# Editing an antibody Fv against an XRE family regulator

A glycine sits in a short loop of this XRE family transcriptional regulator, just past the end of a helix. It has no side chain, so a binder that approaches it meets bare backbone. Around it, the site offers aromatic rings, an exposed leucine and several acidic residues.

The target sequence: MKFATWLRRKRESLSYTQAFVAKNLGVTRQAIVRWENANTRPNYEMLLRLLDFYGCSNDEILEFLNTIRI

The starting antibody Fv: VH: QVQLLESGGKLVKPGGSLRLSCAASGFTFSEYAMIWIRQAPGKGLEWISYIKSDGYLRIYADSLMGRFTISRDNAKNSLYLQMNSLRTEDTAVYYCARRRDPYDDSPRYRQGIDHWGQGTLVTVSS VL: DIVMTQSPLSLPVTPGEPASISCRSSQSLVKSNGKSYLEWYLQKPGQSPQLLIYLASNRASGVPDRFSGSGSGTDFTLKISRVEAEDAGVYYCMQSLGPMVTFGGGTKVEIK

Folding the sequences together gives this model.
Amino acid sequence: MKFATWLRRKRESLSYTQAFVAKNLGVTRQAIVRWENANTRPNYEMLLRLLDFYGCSNDEILEFLNTIRI
Amino acid sequence: QVQLLESGGKLVKPGGSLRLSCAASGFTFSEYAMIWIRQAPGKGLEWISYIKSDGYLRIYADSLMGRFTISRDNAKNSLYLQMNSLRTEDTAVYYCARRRDPYDDSPRYRQGIDHWGQGTLVTVSS
Amino acid sequence: DIVMTQSPLSLPVTPGEPASISCRSSQSLVKSNGKSYLEWYLQKPGQSPQLLIYLASNRASGVPDRFSGSGSGTDFTLKISRVEAEDAGVYYCMQSLGPMVTFGGGTKVEIK
């Protein structure tokens, strides 16, 4: 599973809208859209903030990393 | 032993500003996330805002975006809510409460919102 | 937002009789660990809310065993096996999947 699909599924599992996430992270909604469509990728610092915003546990972060490794 | 005490609620005119405080004691404040929850007279509970234990993640309800700011001072064991551009629909009792960060999903350590303050009343009226 | 729907809105009860309160979520409250992130709170008249049940079925410290929570996924129930006068108040369910939480509309339990 690609990182983009994982991010979208995680957001949807919380019933968060892209606008809600964007407003609280201080980015545009279009930035969220581009990440979730794999058009661009968040940098390391932004990815950590995104995982934190979604309330990801250490186990969920490991699941994410295992999903995206080649 | 665990105590949370809100203060600062009062009568304010629409468009005004108000800062609420919450003093914490009887536990290690810096280990807990904190939340603000409000309750309009005769109504249910409404989550307002969340702040992570270290203060770096702050999250607000959509309806409040841009008007309210949550903050904490871990050295003073204090939580704050700055409220600007107040409206009559902001009239409520405001509670502070503690919560483990949602990042600890072990059942042994997760206990919900186990302590609430007594609340402080904010009235927004002409 | 995850919408939490409680029923009934009002529940008059005779002391000593059982009571049952339903809570439904607009989506599953189960995380990958298999646990349902649903909590129950009681707000007695004139008081702050107090935690009754966490993770759908675990009683919080000091909560009498006449309170029990059940259900998983989207459908949850709080039961009081024999209602006592001090159980009067408003009961709320709450989802706690992430940092943002949402409450049900509440169920007022009245002692007849």

Every structure and binding outcome described here was computed, and none was measured. Residues are numbered sequentially along each chain, not by an antibody numbering scheme. Binder residues carry the label VH or VL, and unlabelled residues belong to the target. Each mutant was compared with the parent sequence, meaning the best design up to that point.

In the starting model, VH K52 formed a salt bridge with D52, while VH L57 and VH I59 lay against F53. The glycine, G55, was covered by VH P102 and VL P99. VL M100 rested on Y16 and F20, and the first residues of VL met L14 and S15.

## CDR-H3 and CDR-H2

The VH Y103L mutant was predicted to leave the Fv about as able to bind as before. In CDR-H3, the tyrosine had only brushed the stretch from G55 to N58, whereas the leucine settled against C56. Elsewhere, VH I59 gained contact with N24, and VL K31 made a hydrogen bond to the G55 backbone. These additions brought no clear advantage, which suggests that the aromatic ring was dispensable and a smaller hydrophobic group served about equally well. The parent sequence was retained.

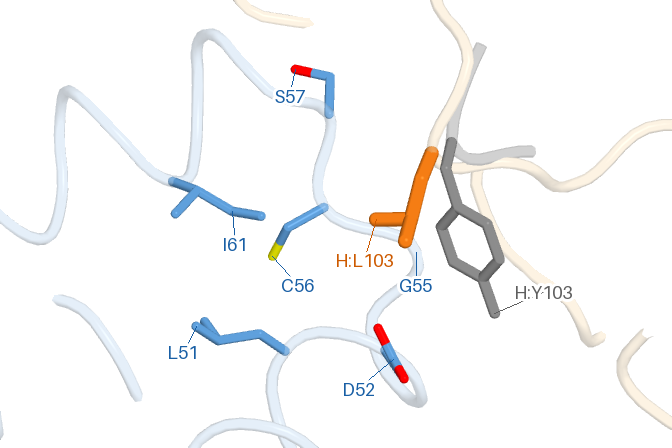
VH Y103L near the target's D52, G55, C56 and S57, with the old side chain in gray, the new one in orange and target residues in blue. Each close-up shows one of several predicted models, with close polar atoms joined by dashes; the description keeps to bonds found in a majority of the models.

In the computational screen, VH R58K was predicted to leave binding essentially unchanged. Both the arginine and the lysine at this CDR-H2 position merely grazed N24. Exchanging one long, positive side chain for another probably mattered little so far out on the margin, and the edit was not kept.

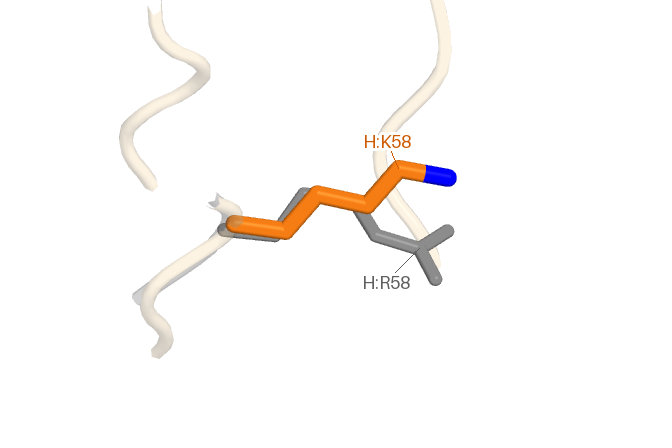
VH R58K, with no target residue near enough to be drawn.

## The VL loops facing L14 and E60

With VL G98E installed, the Fv was predicted to be an inferior binder. The glycine, in CDR-L3, had made slight contact with L14 and Y16. The mutant could not be placed confidently on the target, so its contacts are unknown. A plausible reading is that a long, charged side chain suited these largely nonpolar neighbours poorly, since a carboxylate gives up favorable contact with water when it is buried. The edit was dropped.

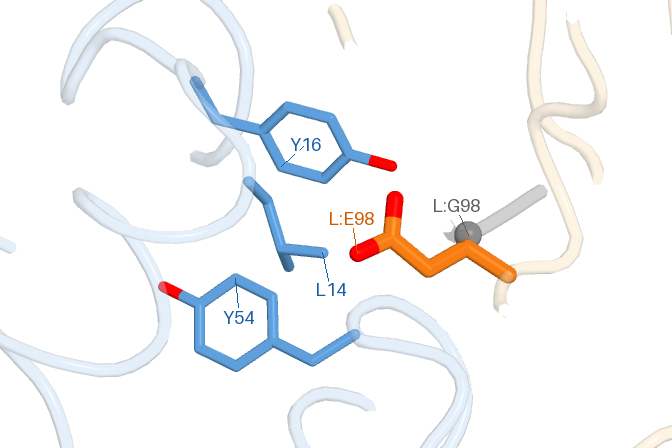
VL G98E beside the target's L14, Y16 and Y54.

The VL S32Y mutant was expected to bind more weakly than the parent sequence. The serine, in CDR-L1, had sat just within reach of E60 and E63, and the tyrosine version yielded no dependable model of the complex. A bulky ring may have been hard to accommodate beside these acidic side chains, so the serine stayed.

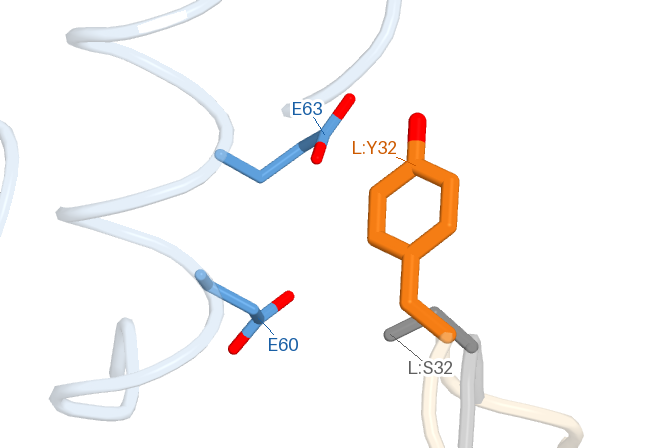
VL S32Y next to the target's E60 and E63.

With VL L97G in place, the Fv was predicted to underperform the parent sequence. This CDR-L3 leucine had touched S13 and L14 only lightly, yet without it the binder's position became uncertain. Glycine removes a hydrophobic side chain and also frees the backbone, so either lost cover for L14 or a looser loop could have been responsible. The leucine was retained.

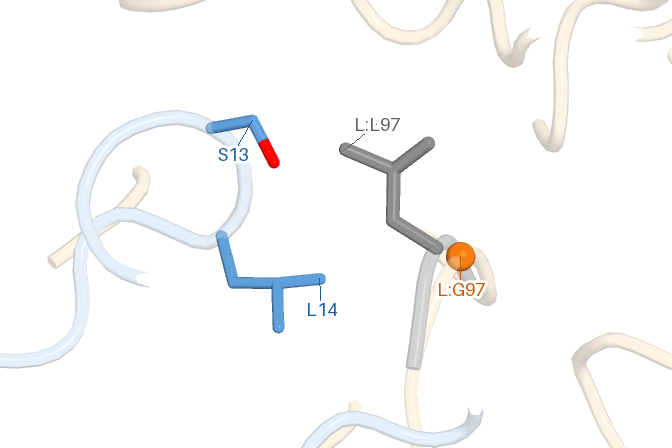
VL L97G, with the mutant overlaid on the earlier design's pose, near the target's S13 and L14.

## The VH loops along F53 and the G55 loop

The VH Y103D mutant was predicted to be less able to bind the target. The tyrosine's light contact with G55 through N58 gave way to a complex that could not be modelled reliably. Since leucine had been tolerated here, the trouble probably lay with the aspartate itself, a short, negative side chain brought near the acidic D52. The edit was discarded.

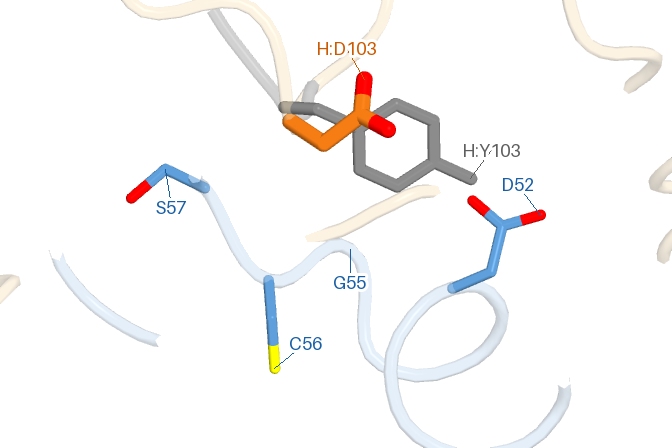
VH Y103D near the target's D52, G55, C56 and S57.

The screen predicted that VH D105A would make little difference to binding. The aspartate, in CDR-H3, had formed a hydrogen bond with S57 but also sat close to the like charge of D59. The alanine had neither interaction and only skimmed N58. Losing a favorable contact and an unfavorable one together may have come out roughly even, and the parent sequence stood.

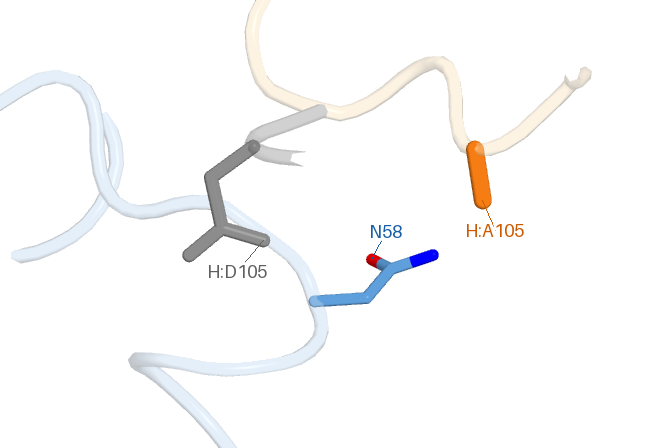
VH D105A near the target's N58, with the old binder overlaid on the new pose.

Carrying VH I59L, the Fv was predicted to be a poorer binder. The isoleucine in CDR-H2 had rested against F53, and no trustworthy arrangement emerged for the leucine version. The two residues have the same size and similar hydrophobicity, but isoleucine branches closer to the backbone. That shape may have mattered for fitting against the ring or for supporting the local strand. The edit was not adopted.

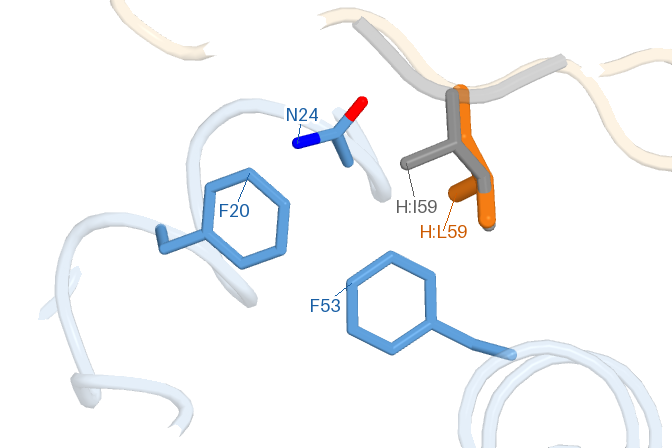
VH I59L among the target's F20, N24 and F53.

One would have expected the VH L57Y mutant, going by the calculation, to bind more weakly than the parent sequence. The leucine, also in CDR-H2, had lain across D52 and F53, whereas the mutant found no well-defined placement. Tyrosine is longer, flatter and polar at its tip, and it may not have fitted where a compact aliphatic group did. The leucine stayed.

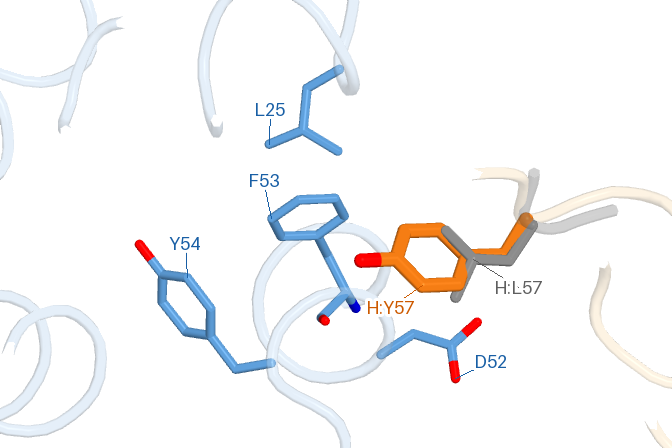
VH L57Y, with the mutant overlaid on the earlier design's pose, beside the target's L25, D52, F53 and Y54.

With VH R58H in place, the Fv roughly matched the parent sequence in predicted binding. Histidine, like arginine, hardly reached N24, although VH Y103 gained contact with C56 in this model. Three different side chains had now behaved alike at this position, suggesting that it contributed little directly, even though it lay between two sensitive residues. The edit was not carried forward.

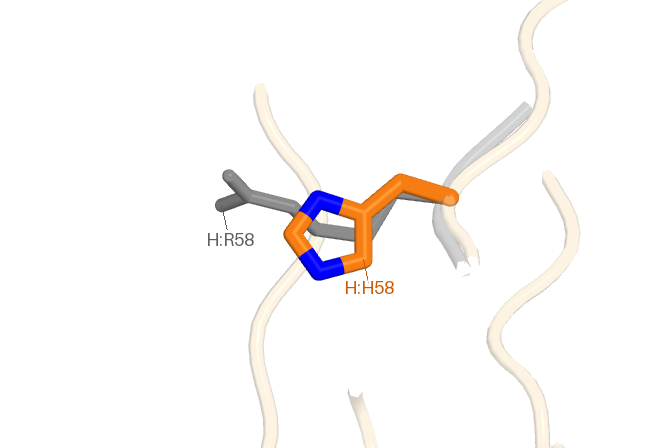
VH R58H, with no target residue close enough to appear.

## From the L14 patch to the rim of the site

The VL G98A mutant was predicted to leave the Fv far better able to bind the target. Where the glycine had only brushed L14 and Y16, the alanine's methyl group sat against L14. Its neighbour VL L97 also closed onto L14, VH D62 met F20, and VL K31 formed a hydrogen bond to the G55 backbone. In exchange, VH L57 lost contact with F53, VH D105 lost its hydrogen bond to S57, and VL D1 gave up a backbone hydrogen bond to S15.

Alanine adds a little nonpolar surface and restricts the backbone more than glycine does, so it may have both filled a gap and steadied CDR-L3. Together with the glutamate result, this pointed to a space suited to something small and uncharged. VL G98A became part of the parent sequence for the mutants that followed.

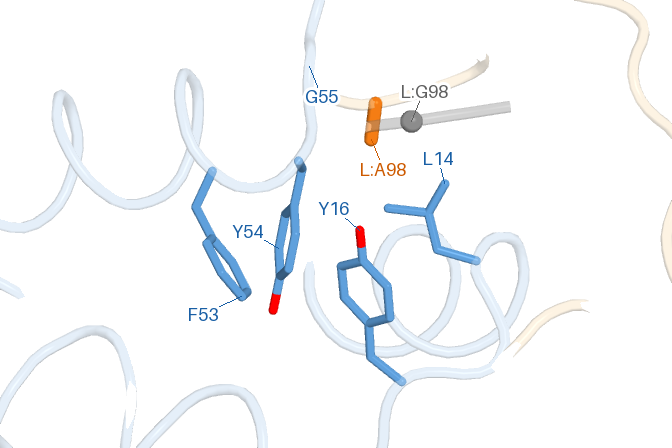
VL G98A among the target's L14, Y16, F53, Y54 and G55.

In the screen, VL K31R was predicted to weaken binding greatly. The lysine in CDR-L1 had donated a hydrogen bond to the G55 backbone. The arginine preserved that bond and added a salt bridge with E60, but it also came near the positive K10. Elsewhere, VH L57 returned to F53. Repulsion from K10 or the bulkier guanidinium group may have played a part, though the contacts do not readily explain so large a loss. The lysine was kept.

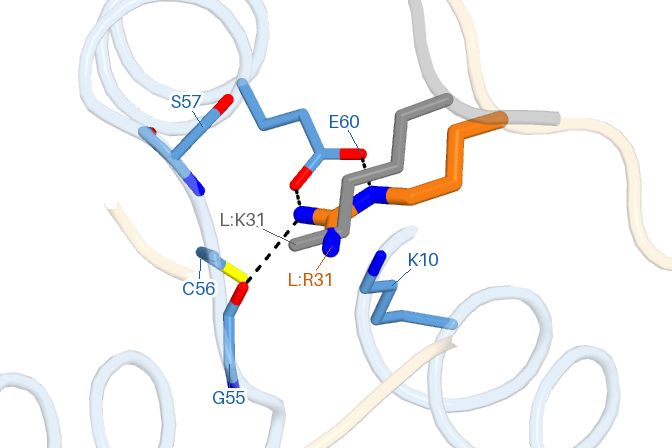
VL K31R near the target's K10, G55, C56, S57 and E60.

With VH Y56D installed, the Fv was predicted to be a roughly equivalent binder. The CDR-H2 tyrosine had made no consistent contact with the target, and the aspartate only approached R49 without forming a salt bridge. Farther away, VH D105 came to rest on S57 and made a hydrogen bond to the N58 backbone. Position 56 of VH was apparently too peripheral for the new charge to count, and the parent sequence was unchanged.

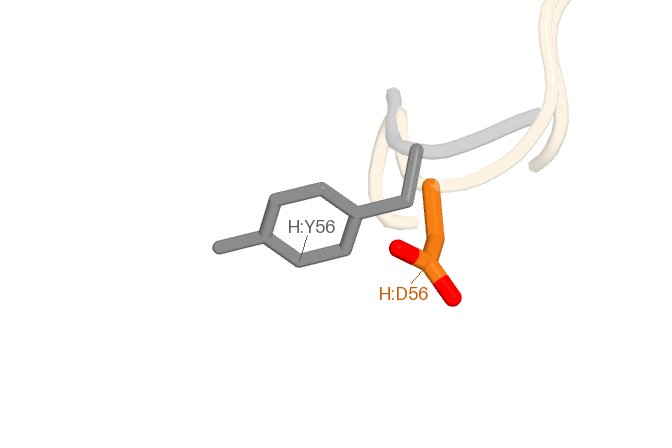
VH Y56D, with no target residue lying close enough to be shown.

## CDR-L3, CDR-L1 and CDR-H3 around G55

The VL L97A mutant was expected to bind far more weakly than the parent sequence. The leucine now lay firmly against L14, and the shorter alanine could scarcely reach it. VH L57 regained F53, and hydrogen bonds appeared from VL Q27 to the S13 backbone and from the VL M100 backbone to Y16, but these did not compensate. Both glycine and alanine had fared worse than leucine here, which suggests that the side chain's hydrophobic bulk mattered. The edit was dropped.

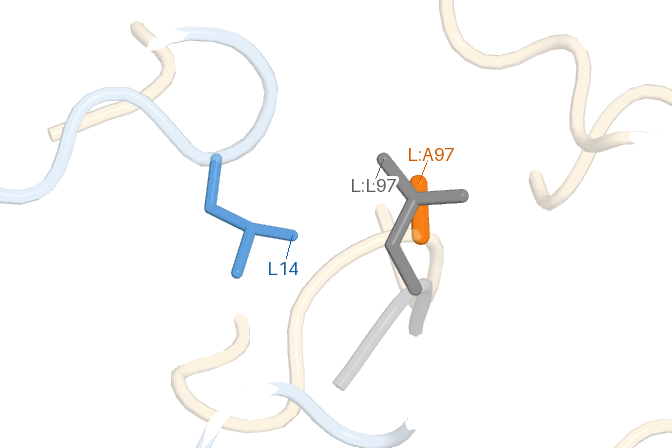
VL L97A beside the target's L14.

With VL P99F in place, the Fv fell far short of the parent sequence in predicted binding. In the parent sequence, this CDR-L3 proline only skirted D52, F53 and G55. The phenylalanine pressed onto G55, while VH L57 regained F53 and VL Q27 bonded to the S13 backbone. However, VL Q27 lost its hydrogen bond to the E12 backbone, VL I2 left L14, and VH D62 lost a salt bridge with K23. Losses spread so widely suggest that the proline had held the loop in shape, or that the larger ring shifted the binder. The proline stayed.

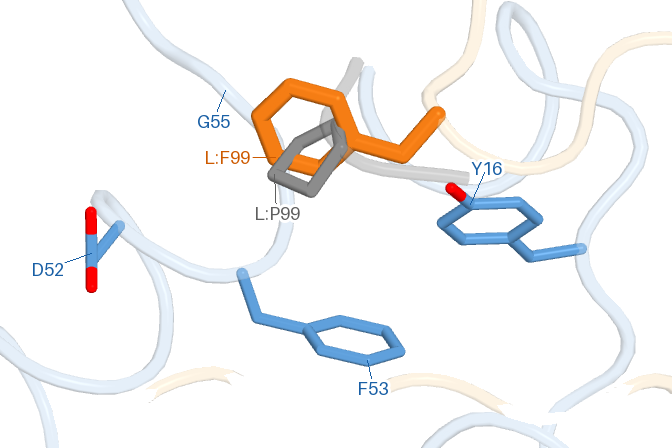
VL P99F near the target's Y16, D52, F53 and G55.

The VL S32Y mutant, made this time on the parent sequence containing VL G98A, was predicted to be far less able to bind. The serine had lightly touched S57, D59 and E60, whereas the tyrosine lay against D59 and E63. The added contact was with charged residues that generally favor water or polar partners, which may explain why it did not help. Tyrosine had now lowered predicted binding in both backgrounds, and it was again discarded.

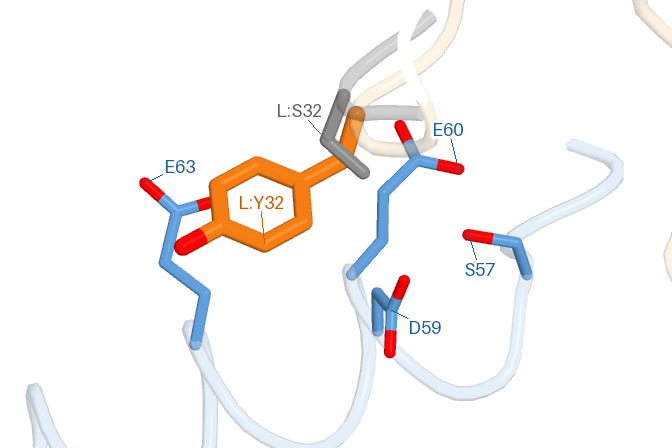
VL S32Y beside the target's S57, D59, E60 and E63.

The screen predicted that VH P102F would strengthen binding. This CDR-H3 proline had covered G55 in the starting model but had no stable target contact in the current parent sequence. The phenylalanine reached G55, while VH L57 regained F53 and VL A98 gained contact with Y54. A flat ring can lie closely against the backbone that glycine leaves exposed, which probably contributed. The same substitution at VL P99 had also reached G55, so the benefit seemed to depend on which loop supplied the ring. The edit was kept.

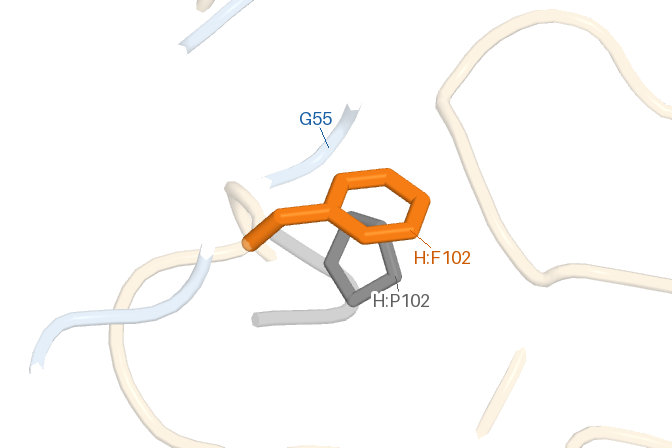
VH P102F at the target's G55, with the old binder overlaid on the new pose.

## The resulting complex

The best design overall combined VL G98A/VH P102F. It was predicted to bind far better than the starting Fv, although its modelled interface was only moderately confident.

Its sequence: VH: QVQLLESGGKLVKPGGSLRLSCAASGFTFSEYAMIWIRQAPGKGLEWISYIKSDGYLRIYADSLMGRFTISRDNAKNSLYLQMNSLRTEDTAVYYCARRRDFYDDSPRYRQGIDHWGQGTLVTVSS VL: DIVMTQSPLSLPVTPGEPASISCRSSQSLVKSNGKSYLEWYLQKPGQSPQLLIYLASNRASGVPDRFSGSGSGTDFTLKISRVEAEDAGVYYCMQSLAPMVTFGGGTKVEIK

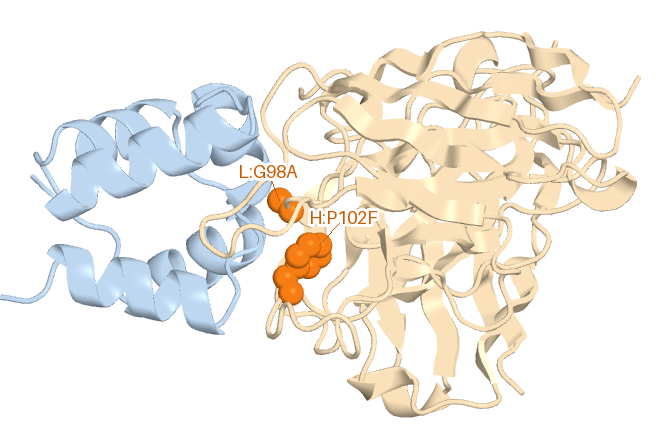
The whole final complex, with the target in pale blue, the binder in pale orange and the side chains that differ from the start as orange spheres.

## What this target wants from a binder

The predictions favor close, nonpolar cover for L14. That called for a full-sized hydrophobic side chain at VL L97 and a small one at VL A98, which also touched Y54. VL I2 added to this patch, and VL M100 covered Y16 and F20, though neither was edited. At G55, the models favor an aromatic ring from VH F102, with VL P99 left as proline. F53 was best served by the original aliphatic pair, VH L57 and VH I59.

Polar contacts surrounded these patches in the final model. VH K52 paired with D52 and VH D62 with K23, both untested by edits. VL K31 bonded to the G55 backbone and paired with E60, and the small VL S32 made a hydrogen bond to E63. Lysine remained preferable at VL 31 even though it too lay near K10 in this model. VH positions 56, 58 and 105 tolerated the edits tried without a clear gain, as did VH 103 with leucine.

The predictions argue against acidic side chains at VL 98 and VH 103, shortening VL L97, and reshaping VH I59. They also disfavor the larger replacements tried at VH 57 and at VL 31, 32 and 99. Several of those added contacts and still weakened predicted binding, so a new contact is best judged by how well its chemistry fits and by what it disturbs elsewhere.